Target, an SRPBCC family protein: MPQAIETIDVNVPVSVAYNQWTRFEDFPQFLDEVESVRQVTDVLTEWTVEVGGNRRTFEAQITEQHPDERVAWTSTGGEADHAGVVTFHKLSDSETRVTVQIDWEPTGLLEKLGSTLGADNHAVKKSLKHFKEFVEKYGQSGEGWRGDVQ

Starting minibinder, 76 residues: SMSLAEQFYELADEMLDNIDDMSKEEIEEMLEQIAELIQEIIQDPEYSEDEIDDVASYFMGLMFYVAPYEQEQQNQ

Backbone model:
Amino acid sequence: MPQAIETIDVNVPVSVAYNQWTRFEDFPQFLDEVESVRQVTDVLTEWTVEVGGNRRTFEAQITEQHPDERVAWTSTGGEADHAGVVTFHKLSDSETRVTVQIDWEPTGLLEKLGSTLGADNHAVKKSLKHFKEFVEKYGQSGEGWRGDVQ
Amino acid sequence: SMSLAEQFYELADEMLDNIDDMSKEEIEEMLEQIAELIQEIIQDPEYSEDEIDDVASYFMGLMFYVAPYEQEQQNQ
């Protein structure tokens, strides 16, 4: 079962890290490959990603959400199916460990190439580094942002 | 001369530009060529971690974009 698993420690309280991650419409601000995210329902988002000027839209369905602990999702939309989970672990009052795990469904050549080369781990790692930079710079407003993203 | 990264981006962009006219077999063959370039880049000590991460992210975006064409799903 191919997996990308990456962990990063961010210098913000767990509530700040969690709240920022669940503001899915903010993702384009720190992920270059994401053009937009639209919150369709409390558990459904529509993502537009871009590579080389080419766009593709997919939906992500939240399957599990526990404040300050984890968010799990599955993707749909005609591409290789995947599932993911992000977990948040409080290290201190001002430090959080964020772990992302992406599991790919077997799709033949595409799955084999991505997991064999470790490109999926590199891509997730890059995303986490950008999240860290963003949340540490902009996530500390003095008020926690909790829960529902519309 | 073109660097490995320049070769990667050029080939990836060629695929993206022509994808609508490619057969499943052509897509798979080109992906294998692109994957060989990435493998060389990841193993090359002259490339920084940031450069490798950028190439890997672009490759994942490419794979995500072309997946429906390989799986014979049709854009209507």

The binder meets the target mainly through its third helix, supported by its second. One side of the target site is made of strands carrying Val49, Val51, Arg56, Phe58 and Trp104. The other is largely helical, running from Leu109, Leu110 and Leu113 past Ala119 and His122 to a basic patch of Lys125, Lys126 and Lys129.

All structures and binding effects described here are predictions, and none has been measured. Each round changes residues in the template, the best binder so far. Because the changes come in pairs, an outcome belongs to the pair.

## Round 1: positions 64 and 73

The first changes are p.Phe64Gln and p.Gln73Leu in helix 3. Phe64 rests against target Val49, Arg56 and Phe58, while Gln73 has no lasting contact. Predicted affinity falls. Gln64 lies against target Glu79 instead, and Leu73 finds no partner, suggesting that the strands suit an aromatic ring better than a polar amide.

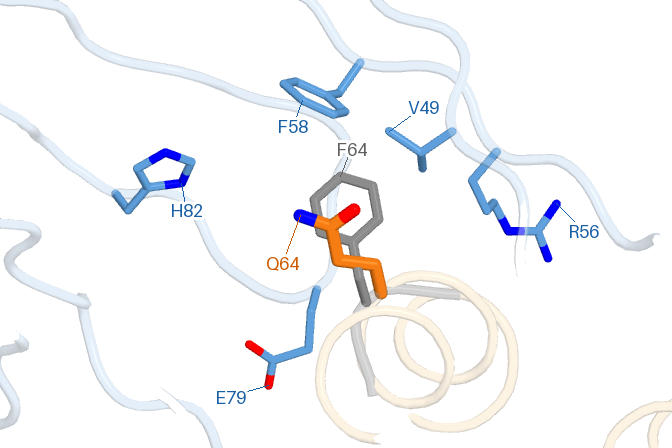
The change p.Phe64Gln near target Val49, Arg56, Phe58 and Glu79, with the old side chain gray, the new one orange and target residues blue. These views use one predicted model apiece and draw its polar contacts as dashes; the text goes by what most predictions agree on, which may be fewer bonds.

## Round 2: positions 28 and 69

In helix 2, p.Glu28Val replaces a residue lying against target Leu109, and in helix 3, p.Tyr69Gln removes a ring that grazes target Arg56. The variant ranks worse. Val28 touches target Leu109 and Lys112, but Gln69 is unengaged and binder Leu31 leaves target Leu110. Looser packing may be the cost.

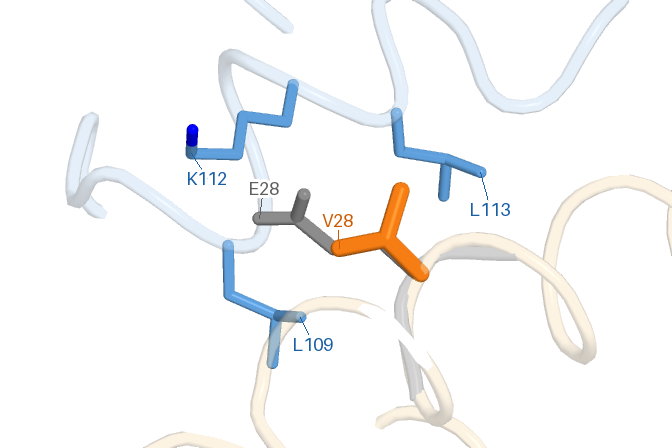
The change p.Glu28Val beside target Leu109, Lys112 and Leu113, with the old binder overlaid on the new pose.

## Round 3: positions 69 and 70

Next come p.Tyr69Ser and p.Glu70Arg. Tyr69 brushes target Arg56, and Glu70 sits against target Leu110. The pair is expected to hurt badly. Both new side chains only skim the target near Gly78, and binder Leu31 again loses target Leu110. The end of helix 3 seems to give up its hold without finding another.

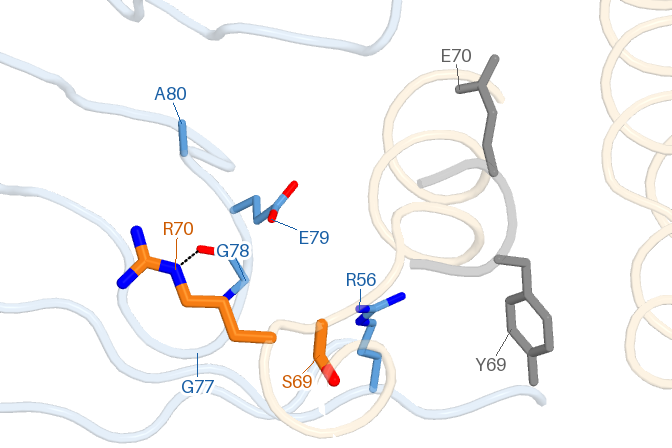
The changes p.Tyr69Ser and p.Glu70Arg near target Arg56, Gly78 and Glu79, with the old binder overlaid on the new pose.

## Round 4: positions 32 and 49

Here p.Glu32Arg reverses a charge at the edge of target Leu109 and Leu113, and p.Glu49Asp shortens a side chain that forms a salt bridge with target Lys125. This is expected to be a weaker binder. Arg32 stays peripheral and Asp49 has no stable contact, probably because aspartate is too short to reach the lysine.

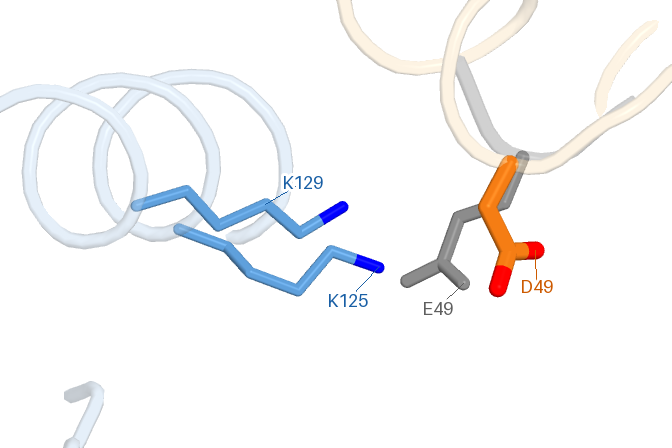
The change p.Glu49Asp near target Lys125 and Lys129.

## Round 5: positions 54 and 73

The change p.Asp54Glu lengthens the salt-bridge partner of target Lys126, while p.Gln73Asn shortens an unengaged residue. The design ranks worse. Glu54 keeps the bridge but comes close to target Asp32, so like charges may repel. Asn73 remains free.

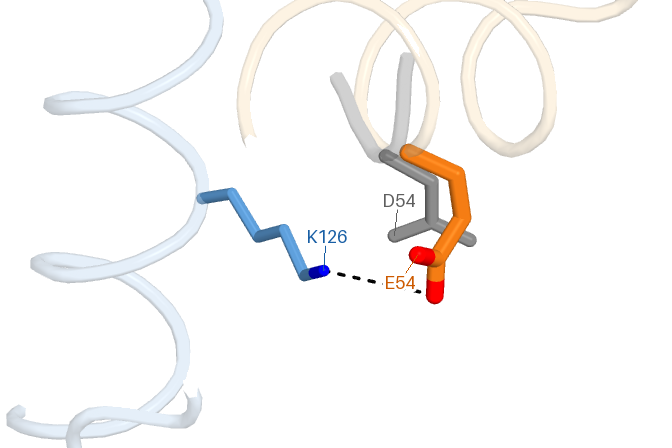
The change p.Asp54Glu beside target Lys126.

## Round 6: positions 49 and 56

With p.Glu49Lys and p.Ala56Lys, lysines replace the acid paired with target Lys125 and the small residue tucked against target Ala119 and His122. Predicted affinity falls sharply. No reliable pose emerges, so new contacts cannot be read. Repulsion from the basic patch and crowding at binder position 56 are both plausible.

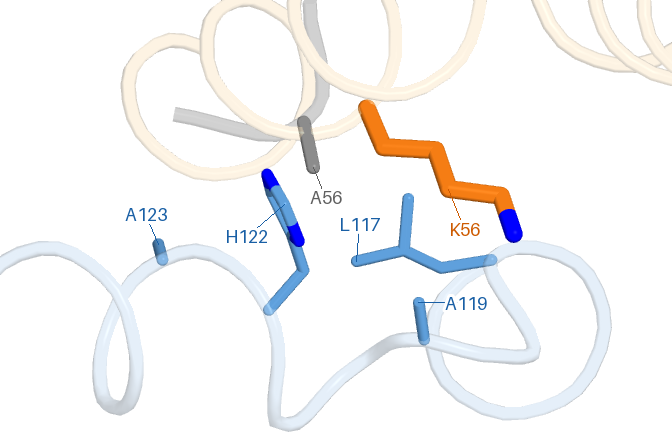
The change p.Ala56Lys near target Leu117, Ala119, His122 and Ala123.

## Round 7: positions 52 and 65

This round combines p.Ile52Val and p.Tyr65Trp. Ile52 touches target His122, while Tyr65 covers target Val51 and Asn54 through Arg56. The combination is expected to hurt. Val52 retains the histidine, but Trp65 loses target Val51 and binder Pro68 leaves target Arg56. These modest shifts do not show which change is responsible.

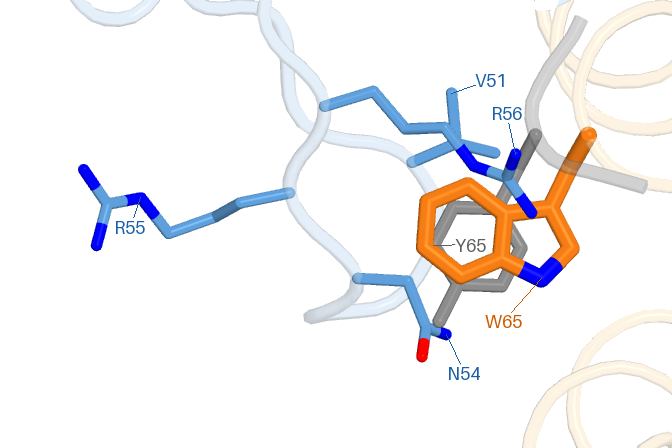
The change p.Tyr65Trp beside target Val51, Asn54, Arg55 and Arg56.

## Round 8: positions 52 and 68

Now p.Ile52Thr alters the contact with target His122, and p.Pro68Glu replaces a proline resting on target Arg56 and Glu79. Predicted affinity rises, and both changes enter the template. Thr52 keeps its contact, Glu68 forms a salt bridge with target Arg56, and binder Lys24 and Ile27 settle against target Leu109. The new charge pair may help, as may removing a proline, which disrupts helical hydrogen bonding.

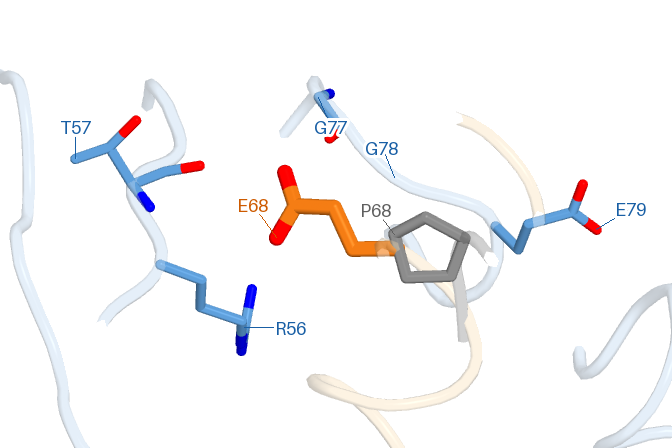
The change p.Pro68Glu near target Arg56, Thr57 and Glu79.

## Round 9: positions 68 and 70

The changes are p.Glu68Asp and p.Glu70Tyr. In the new template, Glu68 pairs with target Arg56, and Glu70 lies against target Leu109 and hydrogen-bonds to its backbone. The result ranks worse. Asp68 preserves the salt bridge, but Tyr70 makes no lasting contact, and binder Lys24 and Ile27 release target Leu109. Losing the hold on that leucine is the likelier cause.

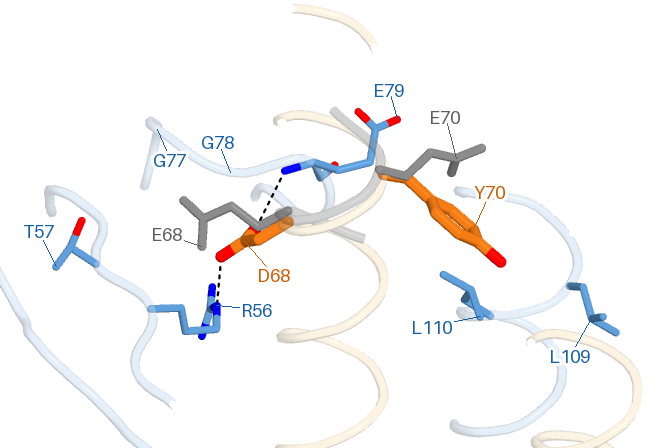
The changes p.Glu68Asp and p.Glu70Tyr near target Arg56, Glu79, Leu109 and Leu110.

## Round 10: positions 50 and 70

Two acids are replaced by p.Asp50Leu and p.Glu70Gln. Asp50 only just reaches target Lys129, while Glu70 bonds to the backbone of target Leu109. A much weaker binder is expected. Neither new residue engages the target, and helix 2 loses contacts with target Leu109 and Lys112. Glutamine is about the size of glutamate, so the carboxylate itself may matter, although lost charge near the lysines could contribute.

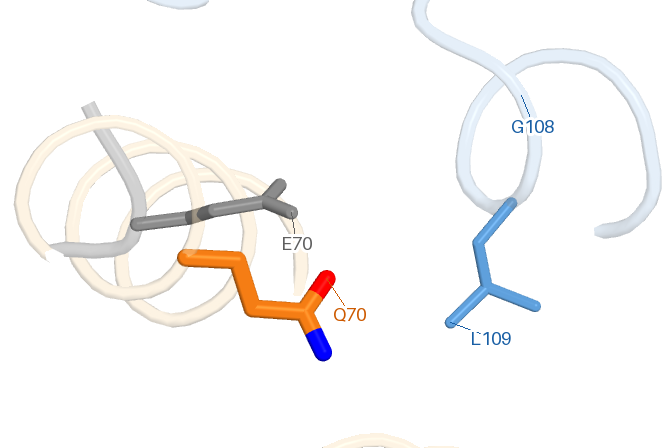
The change p.Glu70Gln beside target Gly108 and Leu109.

## Round 11: positions 32 and 50

The changes p.Glu32Lys and p.Asp50Asn affect residues in light contact with target Leu113 and Lys129, respectively. Predicted affinity falls. Lys32 stays marginal, and Asn50 gains a hydrogen bond to target Lys129. The contacts do not explain the loss, though a less negative binder may suit this lysine-rich surface less well.

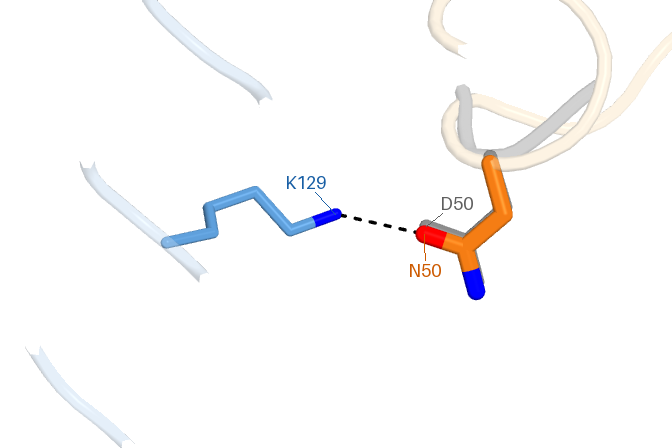
The change p.Asp50Asn beside target Lys129.

## Round 12: positions 63 and 68

Here p.Met63Lys replaces a side chain lying among target Trp104, Leu110, Leu113 and Thr116, and p.Glu68Ala removes the acid paired with target Arg56. The pair is expected to help, and both changes join the template. Lys63 keeps most of the packing and forms a salt bridge with target Asp120. Ala68 touches target Phe58, while binder Asp20 takes over target Arg56. Lysine probably fits because its hydrocarbon stem can stand in for methionine while its tip meets an acid. The bridge from position 68 appears dispensable.

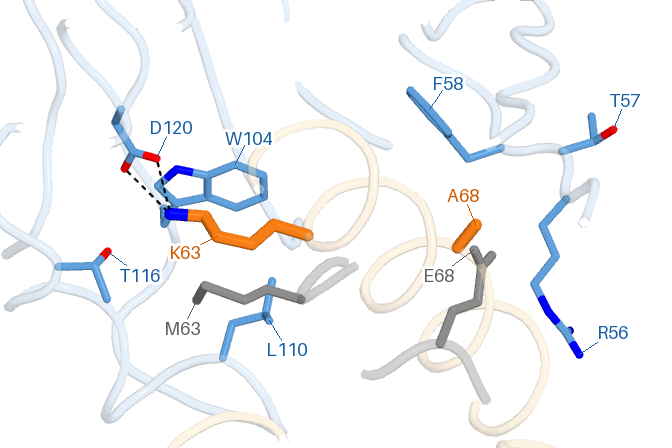
The changes p.Met63Lys and p.Glu68Ala near target Arg56, Phe58, Trp104, Leu110 and Asp120.

## Round 13: positions 60 and 70

This round pairs p.Met60Asn with p.Glu70Tyr. Met60 rests on target Asp120 and Ala123, and Glu70 holds target Gly108 and Leu109. The variant ranks worse. The shorter Asn60 keeps only the alanine contact. Tyr70 touches target Ala80 and Leu109 but lacks the backbone hydrogen bond, and binder Lys24 and Ile27 again leave that leucine. Either loss could be responsible.

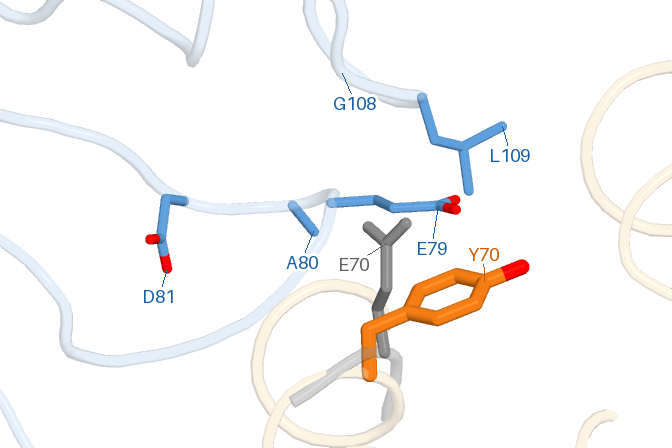
The change p.Glu70Tyr near target Ala80, Gly108 and Leu109.

## Round 14: positions 53 and 65

The changes are p.Asp53Glu and p.Tyr65Trp. Asp53 contacts target His122 and Lys126 and pairs with target Lys129, while Tyr65 covers target Val49 and Asn54 through Arg56. The design is expected to be a stronger binder and becomes the template. Glu53 keeps the salt bridge and lies along all of those helical residues. Trp65 covers the same strand residues, now bonding to the backbone of target Asn54. Since tryptophan also appears in the worse-ranked round 7, the gain may reflect the reach of Glu53 or the altered template.

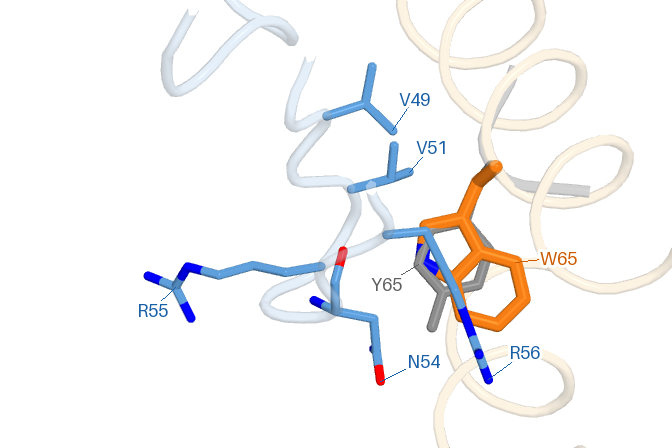
The change p.Tyr65Trp beside target Val49, Asn54, Arg55 and Arg56.

## Round 15: positions 54 and 56

With p.Asp54Ser and p.Ala56Arg, the binder exchanges its partner for target Lys126 and the alanine nestled against target Ala119, His122 and Ala123. Predicted affinity falls steeply. Ser54 is unengaged, the new arginine touches only the histidine, and binder Glu49 loses its bridge to target Lys125. As in round 6, a long basic residue may crowd this spot just as an attracting acid is removed.

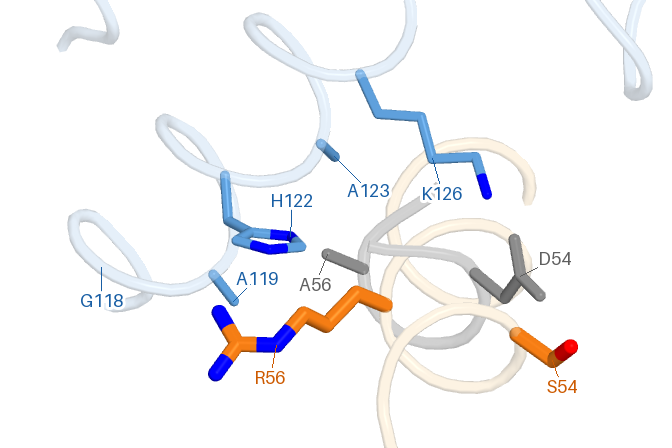
The changes p.Asp54Ser and p.Ala56Arg near target Ala119, His122, Ala123 and Lys126.

## Round 16: positions 35 and 71

Aromatic rings arrive with p.Ala35Phe and p.Gln71Tyr. Ala35 sits against target Leu113, and Gln71 grazes target Thr76. Predicted affinity is essentially unchanged, and the template stays. Phe35 spreads over target Leu113 through Thr116, and Tyr71 reaches target Gly77 and Gly78, but binder Phe59 loses target Ala119. Added contact at the edge may simply offset this loss at the center.

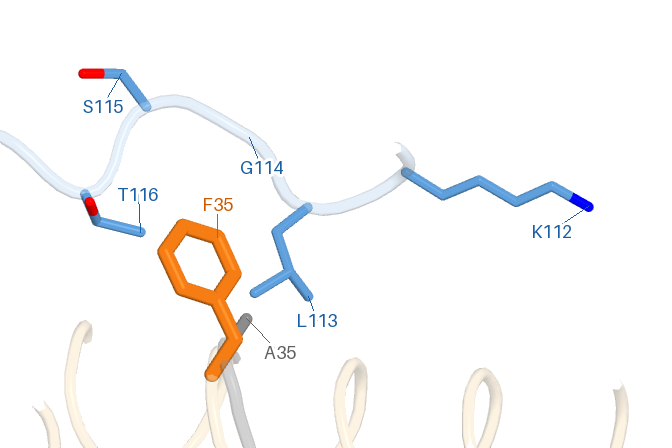
The change p.Ala35Phe beside target Leu113, Gly114, Ser115 and Thr116.

## Round 17: positions 62 and 64

The change p.Leu62Pro affects a residue brushing target Val51, and p.Phe64Trp enlarges a ring now seated against target Phe58, His82 and Trp104. The design ranks far worse, and its placement on the target is uncertain. Proline probably distorts helix 3, so this says little about whether tryptophan alone could fit.

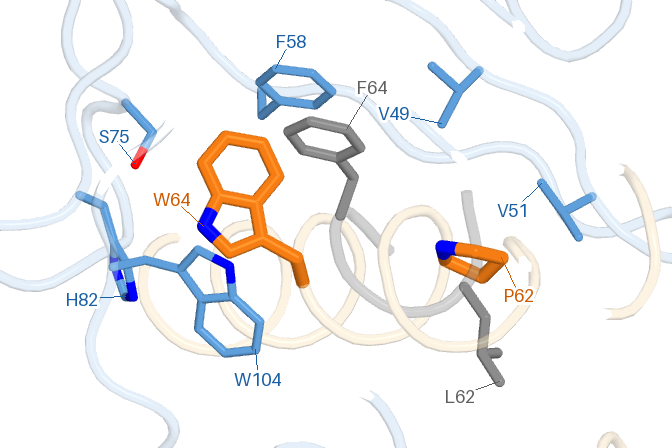
The changes p.Leu62Pro and p.Phe64Trp near target Val51, Phe58, His82 and Trp104.

## Round 18: positions 16 and 59

In helix 1, p.Leu16Arg replaces a leucine against target Val51 and Asn54. In helix 3, p.Phe59Tyr adds a hydroxyl to a ring against target Thr116 and Ala119. Together they are expected to hurt greatly. Arg16 hydrogen-bonds to the backbone of target Val51 and Gly52, and Tyr59 to target Leu113 and Thr116, but binder Tyr58 loses its bond to target Gly52. The new bonds may not repay the cost of stripping water from polar groups.

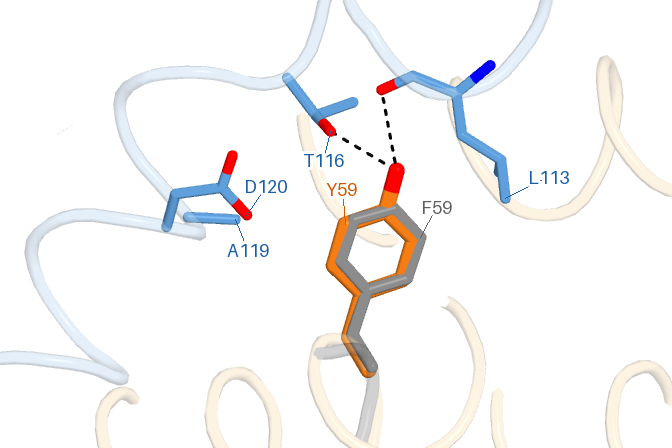
The change p.Phe59Tyr near target Leu113, Thr116, Ala119 and Asp120.

## Round 19: positions 60 and 67

The changes p.Met60Asp and p.Ala67His replace a methionine against target Asp120 and Ala123 and an alanine against target Asp81. Predicted affinity falls markedly, and no dependable pose is found. An acid beside target Asp120 would probably be repelled, and histidine may be too large for the alanine's place.

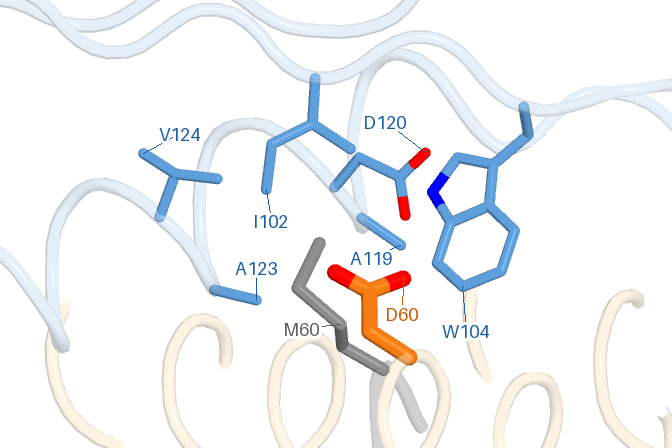
The change p.Met60Asp near target Trp104, Asp120 and Ala123, with the variant overlaid on the template's pose.

## The resulting design

The best design is the template from round 14, carrying p.Ile52Thr, p.Asp53Glu, p.Met63Lys, p.Tyr65Trp and p.Pro68Ala. It ranks far better than the starting binder, and its interface is predicted with confidence.

Final sequence: SMSLAEQFYELADEMLDNIDDMSKEEIEEMLEQIAELIQEIIQDPEYSEDETEDVASYFMGLKFWVAAYEQEQQNQ

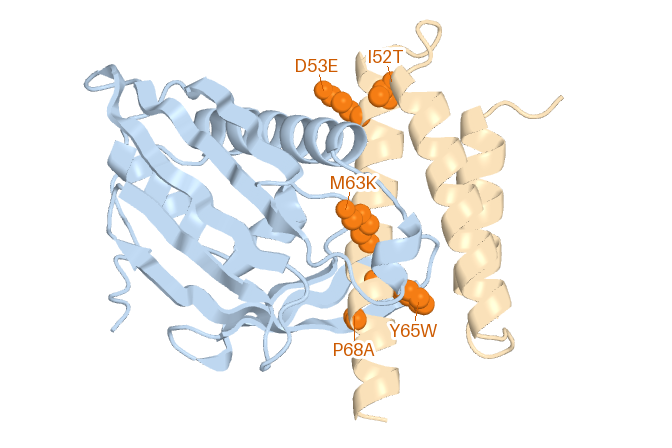
The final complex, with the target pale blue, the binder pale orange and side chains that differ from the start as orange spheres.

## What the predictions favor

Helix 3 carries most of the interface. Facing target Lys125, Lys126 and Lys129, the predictions favor acids of suitable length: glutamate at binder positions 49 and 53, and aspartate at 54. Beside target His122, they favor keeping binder Ala56 small, with Thr52 nearby.

At the center, the preferred designs keep binder Phe59 and Met60 against the target helix, with Lys63 reaching past target Trp104 to Asp120. The target strands take aromatic and nonpolar side chains, supplied by binder Leu16, Tyr58, Phe64 and Trp65. Binder Glu70 bonds to the backbone of target Leu109 while helix 2 packs around its side chain, and every variant that replaces this glutamate ranks worse.

Within the limits of paired changes, the predictions argue against removing acids near the target lysines, placing long basic residues at binder position 56, making positions 16, 59, 60 or 64 more polar, and introducing proline into helix 3. Extra contacts alone do not ensure a rise in predicted affinity.